# Mutating a nanobody against a bacterial glutaredoxin

The target was a glutaredoxin from Gammaproteobacteria, a member of a family of small thiol-disulfide redox proteins. Its site combined an exposed strand with neighboring helices and loops, and carried many acidic side chains. The binder was a 124-residue nanobody. All structures and changes in binding described here were computed, not measured.

Target sequence: MFDSWFNSPKTSVTEVTRTPEEQARVDAATATLALYQYDSCMFCARVRRAIAALKLDIEIRDVMMNRDHYRDLMTFGGSTTVPCLRIGKDDDPARSEWMYESADIVAYLERRFGAGATG

Starting nanobody: QVKLEESGGGSVQTGGSLRLTCAASGRTSRIYSMGWFRQAPGKEREFVSGIDWFVGITGYADSVKGRFTISRDNAKNTVDLQMNSLKPEDTAIYYCAARSHIRVTTRAEKYAYWGQGTQVTVSS

A model of the two together, with the target as the first chain:
């Protein structure tokens, strides 16, 4: 089946379907998330595929070409390893949670936003 | 700074075709999705089409589906809008827009970077 809005690639994460109202709530929740990454990173690609399958509107922050993002990752996250998901309410890095490891990030996104995680 | 420059606008008759190009320069590593909006006289700016940077997922306004095709060239940092079967209702200033989020959206206020616009005029 082809979705004219998005032609999502196949991923290990189950693609979700939401009502417009559900999607608006999700988009409001992801407004405080940012993914620190660089484009050729394979572990970052895993997270990006999960973001696409879960239909999440998340800001992407490049750490190779943007010295401010690299510095914030080291200073506030404590490591320059990517991918790293910044989780915060108001985009204040000193008050944000910094989650490393692509597998942990994907699991977090699936738990918080996924349809197949109901128990 | 991110700079977006539109080209390819002009005048055509109904049924004609135009190809718009948006070229991104400057800090293009901040761009993760791009789109086209348009604004006709006396109307609000409306979404036309968009494309994401990584997988090429596209979106189209219902009014242009089947007539317009968006494509990208990541090596050139350009996005094209091929506009076929043009109608007088397509007359507008067309704007290129970009954002640091992976997902394309129809909401203009979510786009951080904008071009100056290019005029498209379709005569009957």
């Amino acid at each position: 089946m082809f979705d004219s809005w998005f032609n999502s690639p196949k991923t290990s994460v189950t693609e979700v379907t939401r009502t417009p109202e559900e999607q608006a709530r999700v988009d409001a929740a992801t407004a405080t998330l940012a993914l620190y990454q660089y484009d050729s990173c394979m572990f970052c690609a895993r997270v990006r595929r999960a973001i696409a399958a879960l239909k999440l509107d998340i800001e992407i922050r490049d750490v190779m070409m943007n010295r401010d993002h690299y510095r914030d990752l080291m200073t506030f996250g404590g490591s320059t390893t990517v991918p790293c998901l910044r989780i915060g309410k108001d985009d204040d890095p000193a008050r944000s949670e910094w989650m490393y490891e692509s597998a942990d990030i994907v699991a977090y996104l699936e738990r918080r936003f996924g349809a197949g995680a109901t128990g | 700074q991110v700079k977006l420059e539109e080209s390819g606008g002009g005048s055509v008759q109904t049924g004609g075709s135009l190809r718009l190009t948006c070229a991104a320069s400057g800090r293009t590593s901040r761009i993760y999705s791009m789109g086209w909006f348009r604004q006709a006289p006396g109307k609000e700016r409306e979404f036309v089409s968009g494309i994401d940077w990584f997988v090429g997922i596209t979106g189209y306004a219902d009014s242009v589906k089947g007539r317009f095709t968006i494509s990208r060239d990541n090596a050139k940092n350009t996005v094209d809008l091929q506009m076929n079967s043009l109608k007088p209702e397509d007359t507008a200033i067309y704007y290129c827009a970009a954002r640091s989020h992976i997902r394309v959206t129809t909401r203009a206020e979510k786009y951080a970077y904008w071009g100056q616009g290019t005029q498209v005029t379709v005569s009957s």

Residues are numbered sequentially along each chain, without an antibody numbering scheme. In the starting model, the binder's CDR3 ran along target residues Lys55 to Ile60, with CDR1 and CDR2 touching down nearby. Each design added mutations to the incumbent, the best design up to that point, and was compared with it.

## The CDR1 and CDR2 aromatics

The first design was Y32R/F54S. Binder Tyr32 had hydrogen-bonded to target Gln37 and rested on Ile60, while binder Phe54 lay against target Asp39 and Arg48. Predicted binding was far worse than the incumbent's. No reliable binding mode emerged. Losing two rings probably removed packing that a flexible arginine and a small serine could not replace.

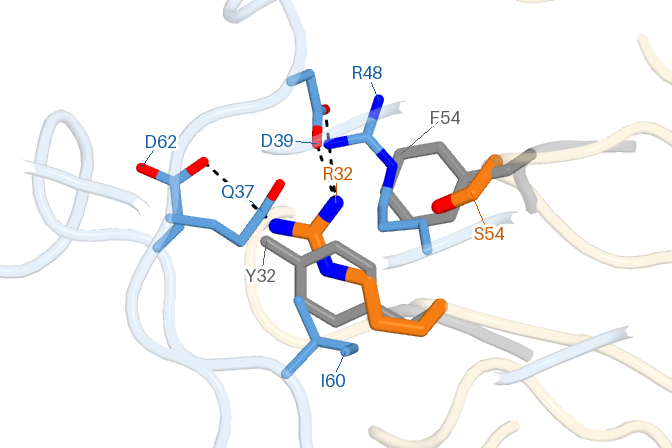
Y32R/F54S near target Gln37, Asp39, Arg48 and Ile60, with old side chains in gray, new ones in orange and target residues in blue. Only one of the repeated predictions is pictured each time, with dashes for its possible hydrogen bonds; the text goes by what most predictions agree on, which may be fewer bonds.

Y32R/W53F made the same Tyr32 substitution and changed binder Trp53, which had only grazed target Asp39. This binder was likely much looser than the incumbent. Again the model could not place it with confidence. Suspicion fell on the shared Y32R, although it was never tested alone.

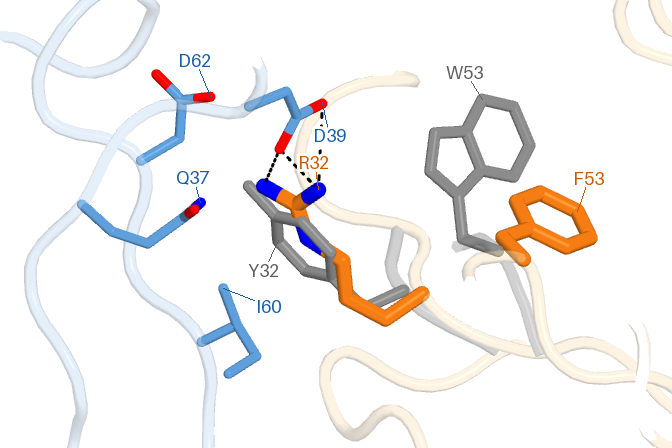
Y32R/W53F near target Gln37, Asp39, Ile60 and Asp62.

## The CDR2 flank and CDR3

I57W/G59D changed two CDR2 residues that had no persistent contact with the target. The predicted binding outlook was negative. The new Trp57 leaned on target Lys55, while binder Asp59 found no partner. In CDR3, Ile102 lost its backbone hydrogen bond to target Ile58, and His101 gained a bond to the backbone of target Glu59. These small exchanges did not clearly explain the decline.

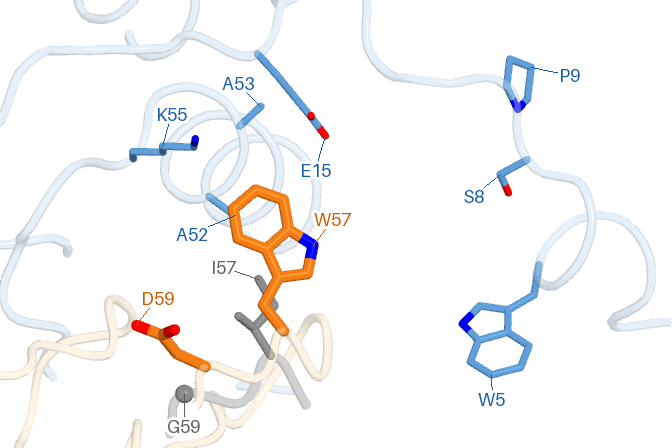
I57W/G59D near target Trp5, Pro9, Ala52 and Lys55.

I57R/R99F altered the same noncontacting Ile57 along with binder Arg99, which had formed a salt bridge with target Asp57. The modelled interaction suffered heavily, and no dependable complex was obtained. Phenylalanine cannot pair with a carboxylate, so the missing salt bridge was a plausible cause, though I57R may have contributed.

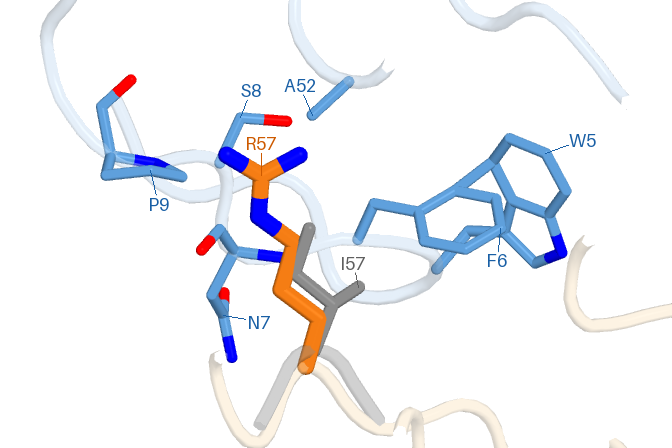
I57R, laid onto the earlier design's pose, near target Trp5, Phe6, Pro9 and Ala52.

In T58N/R103Y, binder Thr58 had been clear of the target, whereas Arg103 had lain across target Lys55, Leu56 and Asp57. The mutations were predicted to yield a much looser binder. Tyr103 covered the same residues, Asn58 made no contact, and the CDR3 hydrogen bonds shifted as they had with I57W/G59D. The contacts did not account for so large a loss.

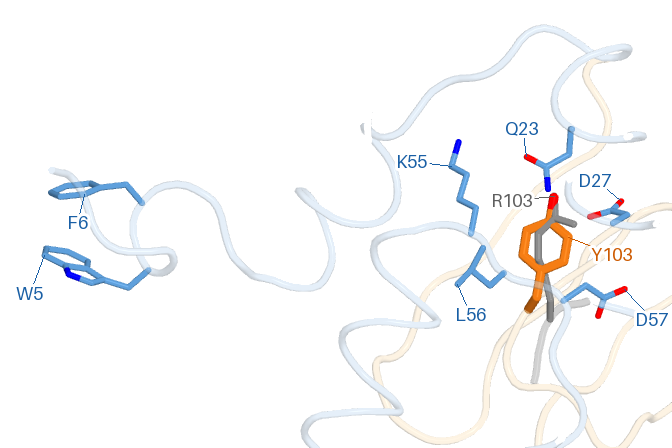
R103Y near target Asp27, Lys55, Leu56 and Asp57.

Next came I102L/T105R. Binder Ile102 had nestled against target Arg48, Ile51 and Ile60 and shared a backbone hydrogen bond with Ile58; binder Thr105 had no steady partner. The variant's predicted hold was firmer, and it became the incumbent. Arg105 formed salt bridges with target Asp27 and Asp57. Leu102 retained only the Arg48 contact, while binder His101 bonded to the backbone of target Glu59. A long, positive side chain reaching two carboxylates probably outweighed the lost contacts, though neither mutation was isolated.

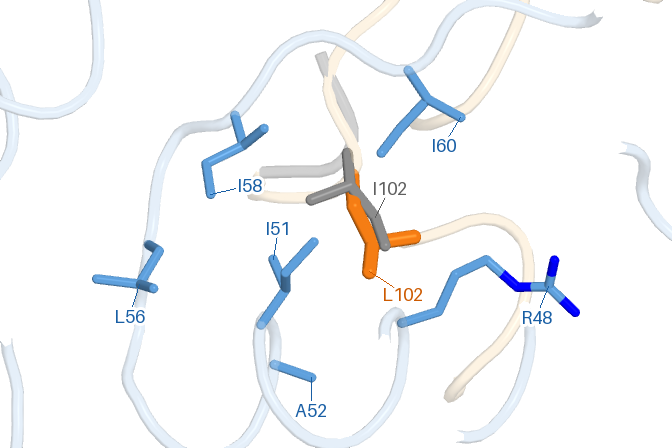
I102L near target Arg48, Ile51, Ile58 and Ile60.

## CDR1 and its neighboring loops

S29H/Y32L replaced binder Ser29, which had touched target Asp62 and Met65, and Tyr32, the partner of target Gln37 and Ile60. The prediction came out far worse than for the incumbent, with no trustworthy placement of the nanobody. Leucine offered neither tyrosine's flat ring nor its hydroxyl, and histidine may have been too bulky at position 29.

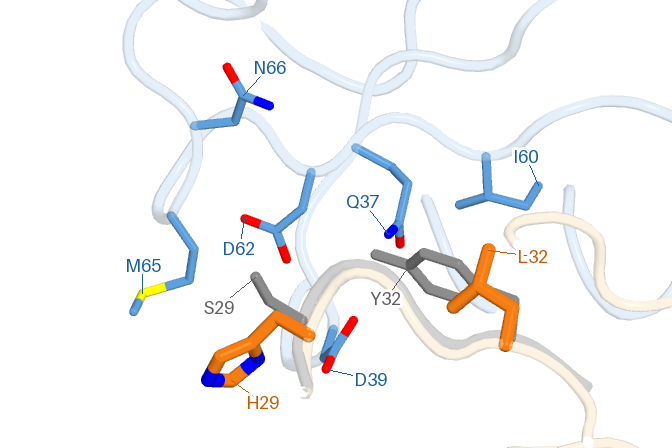
S29H/Y32L near target Gln37, Ile60, Asp62 and Met65.

D52E/V55D changed CDR2, where Asp52 had no lasting target contact and Val55 had rested on target Pro9 and Ala52. This binder was likely tighter, and it took over as incumbent. Neither new side chain engaged the target. Instead, binder Arg30 picked up target Asn66, a salt bridge with Asp68 and a hydrogen bond to His69. Binder His101 lost hydrogen bonds to target Asp57 and Glu59, and binder Arg103 lost a salt bridge with target Asp27. The benefit seemed indirect, perhaps a repositioning that brought CDR1 closer.

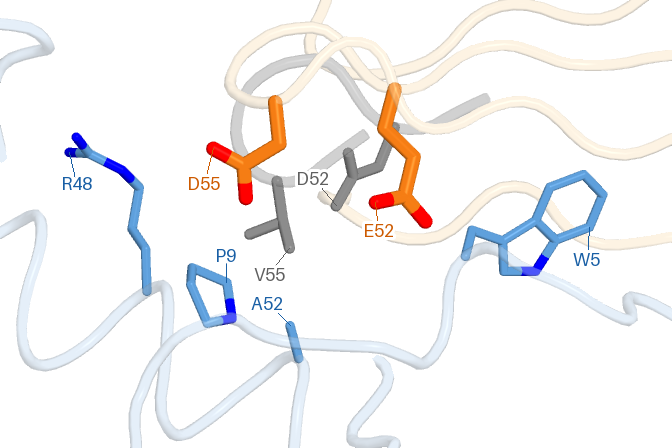
D52E/V55D near target Trp5, Pro9, Arg48 and Ala52.

Y32F/V104Y removed the hydroxyl of binder Tyr32, which by then bonded to both target Gln37 and Asp39 while its ring met Ile60, and enlarged the noncontacting Val104. The predicted outlook was strongly negative. No convincing complex formed in the model. Together with the arginine and leucine variants, this suggested that position 32 needed tyrosine's ring and hydroxyl together, although Tyr104 could also have interfered.

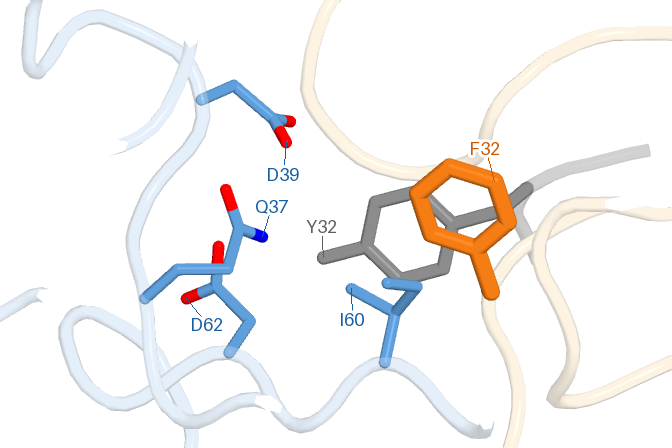
Y32F near target Gln37, Asp39, Ile60 and Asp62.

In S29T/S100R, binder Ser29 had touched target Met65 and hydrogen-bonded to Asn66, while binder Ser100 had paired backbone to backbone with target Ile60. The modelled interaction was essentially unaffected, and the incumbent stayed. Arg100 kept the backbone bond and added a salt bridge with target Glu59. Thr29 lost contact, however, and binder Arg30 moved from target Asn66 and Asp68 toward Asp39, Asp62 and Met65. Gains and losses apparently cancelled.

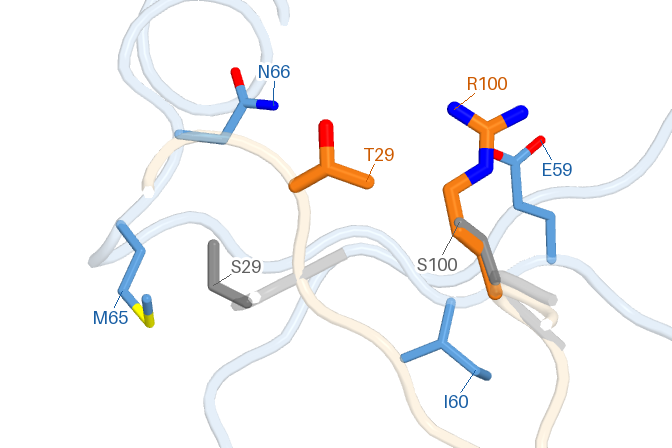
S29T/S100R near target Glu59, Ile60, Met65 and Asn66.

S29G/F54V shortened Ser29, beside target Met65 and Asn66, and Phe54, which had covered target Asp39 and Arg48. The result was predicted to be a looser binder. Gly29 still bonded to Asn66 through its backbone, but Val54 hardly reached its former partners. Binder Arg30 lost its bond to target Asn66, while binder Arg27 gained a salt bridge with target Asp68. Reduced packing at both mutated positions was a likely cost.

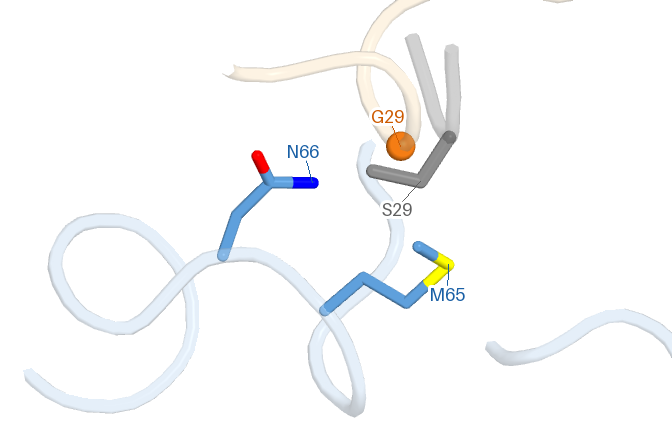
S29G near target Met65 and Asn66.

S29A/S100T removed the hydroxyl from Ser29, the partner of target Asn66, and added a methyl group to Ser100, whose backbone had bonded to target Ile60. The predicted hold was much looser than the incumbent's. The model settled on no credible pose, leaving no contacts to explain why. Threonine's branch close to the backbone might have disturbed a pairing that unbranched serine and arginine both allowed.

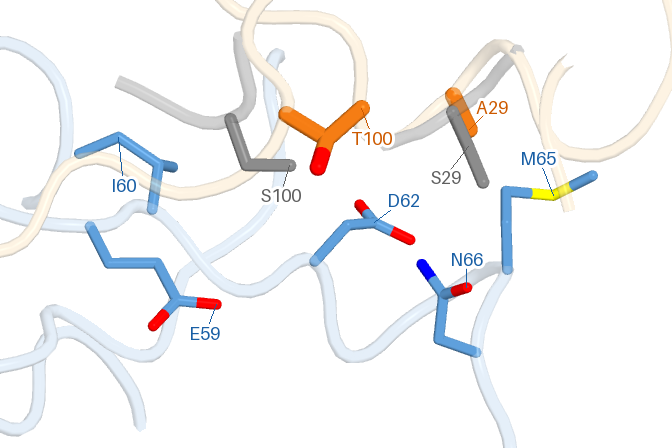
S29A/S100T, laid onto the earlier design's pose, near target Glu59, Ile60, Met65 and Asn66.

In R30S/E52N, binder Arg30 had engaged target Asn66, Asp68 and His69, while Glu52 had no regular partner. Computed binding was worse than the incumbent's. Neither new residue touched the target steadily. Binder Ser29 also lost its bond to target Asn66, and binder Leu102 lost contact with target Ile51. Serine presumably lacked the reach and charge to take over from arginine.

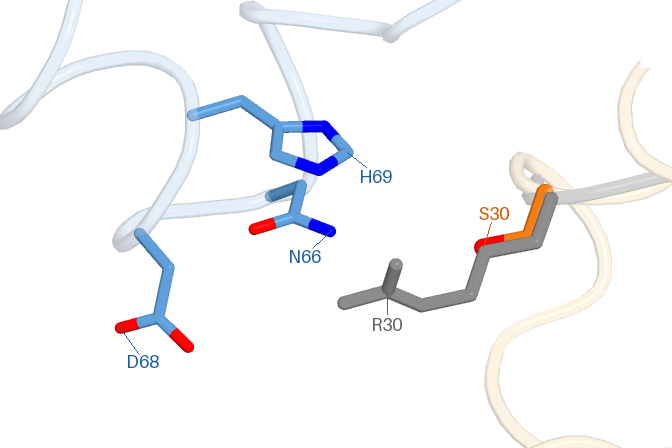
R30S near target Asn66, Asp68 and His69.

## The far side of CDR3

S29D/R105F changed Ser29, next to target Met65 and Asn66, and Arg105, which had bridged target Asp27 and Asp57. This binder was likely far looser than the incumbent. Phe105 lay against both aspartates without offsetting their charge. Binder Asp29 sat close to the like-charged target Asp62, and binder Arg30 lost target Asn66 and Asp68. Both mutations probably worsened the electrostatic match with this acidic surface.

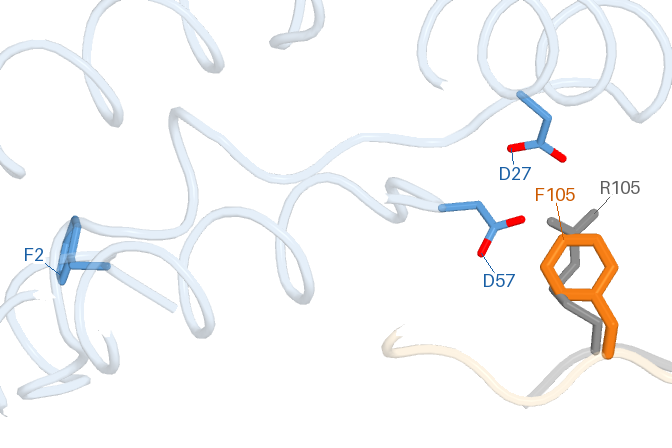
R105F near target Phe2, Asp27 and Asp57.

In R103F/V104I, binder Arg103 had rested on target Lys55 and hydrogen-bonded to its backbone, while Val104 had made no steady contact. The predicted outlook was positive, and this design became the incumbent. Phe103 settled among target Trp5, Ile51, Ala52, Leu56 and Asp57, and Ile104 met target Phe6. Binder Phe47, in the framework, also reached target Phe6, binder Arg105 touched target Trp5, and binder Arg27 paired with target Asp68.

Burial of a hydrophobic cluster involving the target's N-terminal segment was the likely benefit. Tyr103 had not formed that cluster, but it differed by a hydroxyl and came with another partner mutation in an earlier background, so the credit could not go to Phe103 alone.

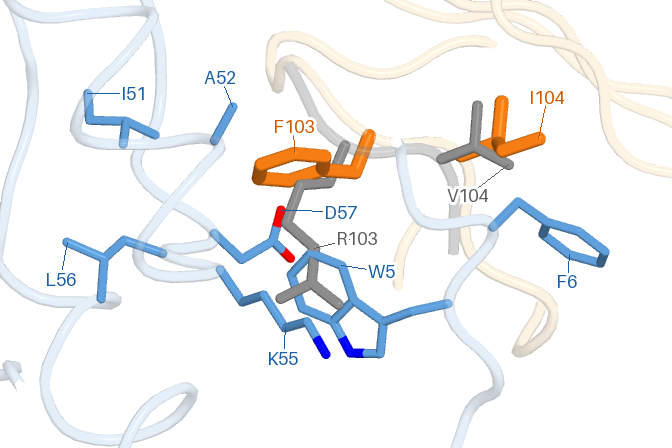
R103F/V104I near target Trp5, Phe6, Ile51, Ala52 and Leu56.

## The assembled interface

The best design overall carried D52E/V55D/I102L/R103F/V104I/T105R. It was predicted to bind far better than the starting nanobody, with a confidently modelled interface.

Final nanobody: QVKLEESGGGSVQTGGSLRLTCAASGRTSRIYSMGWFRQAPGKEREFVSGIEWFDGITGYADSVKGRFTISRDNAKNTVDLQMNSLKPEDTAIYYCAARSHLFIRTRAEKYAYWGQGTQVTVSS

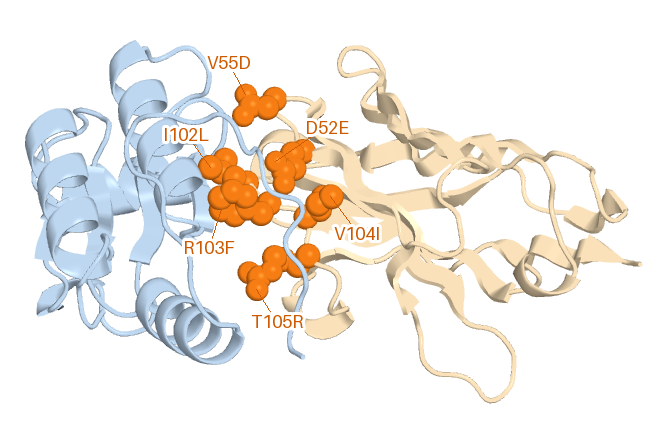
The whole final complex, with the target in pale blue, the binder in pale orange and side chains that differ from the start as orange spheres.

Because mutations came in pairs, the preferences at single positions remained inferences. The predictions favored a CDR3 that paired its backbone with target Ile60 at position 100 and then presented hydrophobic side chains. Leu102 lay against target Arg48, Ile51 and Ile60, while Phe103 and Ile104 reached target Trp5 and Phe6. Binder Thr106 and Arg107 added hydrogen bonds to target Asp3.

Around this core, the predictions favored arginines facing carboxylates: binder Arg99 at target Asp57, Arg105 at target Asp3, Asp27 and Asp57, and Arg27 and Arg30 at target Asp68. They also favored keeping binder Tyr32 for target Gln37 and Asp39, a ring at binder position 54 against target Arg48, and a small, polar Ser29 beside target Asn66. They argued against shrinking the contacting aromatics, removing the Tyr32 hydroxyl, neutralizing the salt-bridging arginines at 30, 99 and 105, or placing a negative charge next to target Asp62.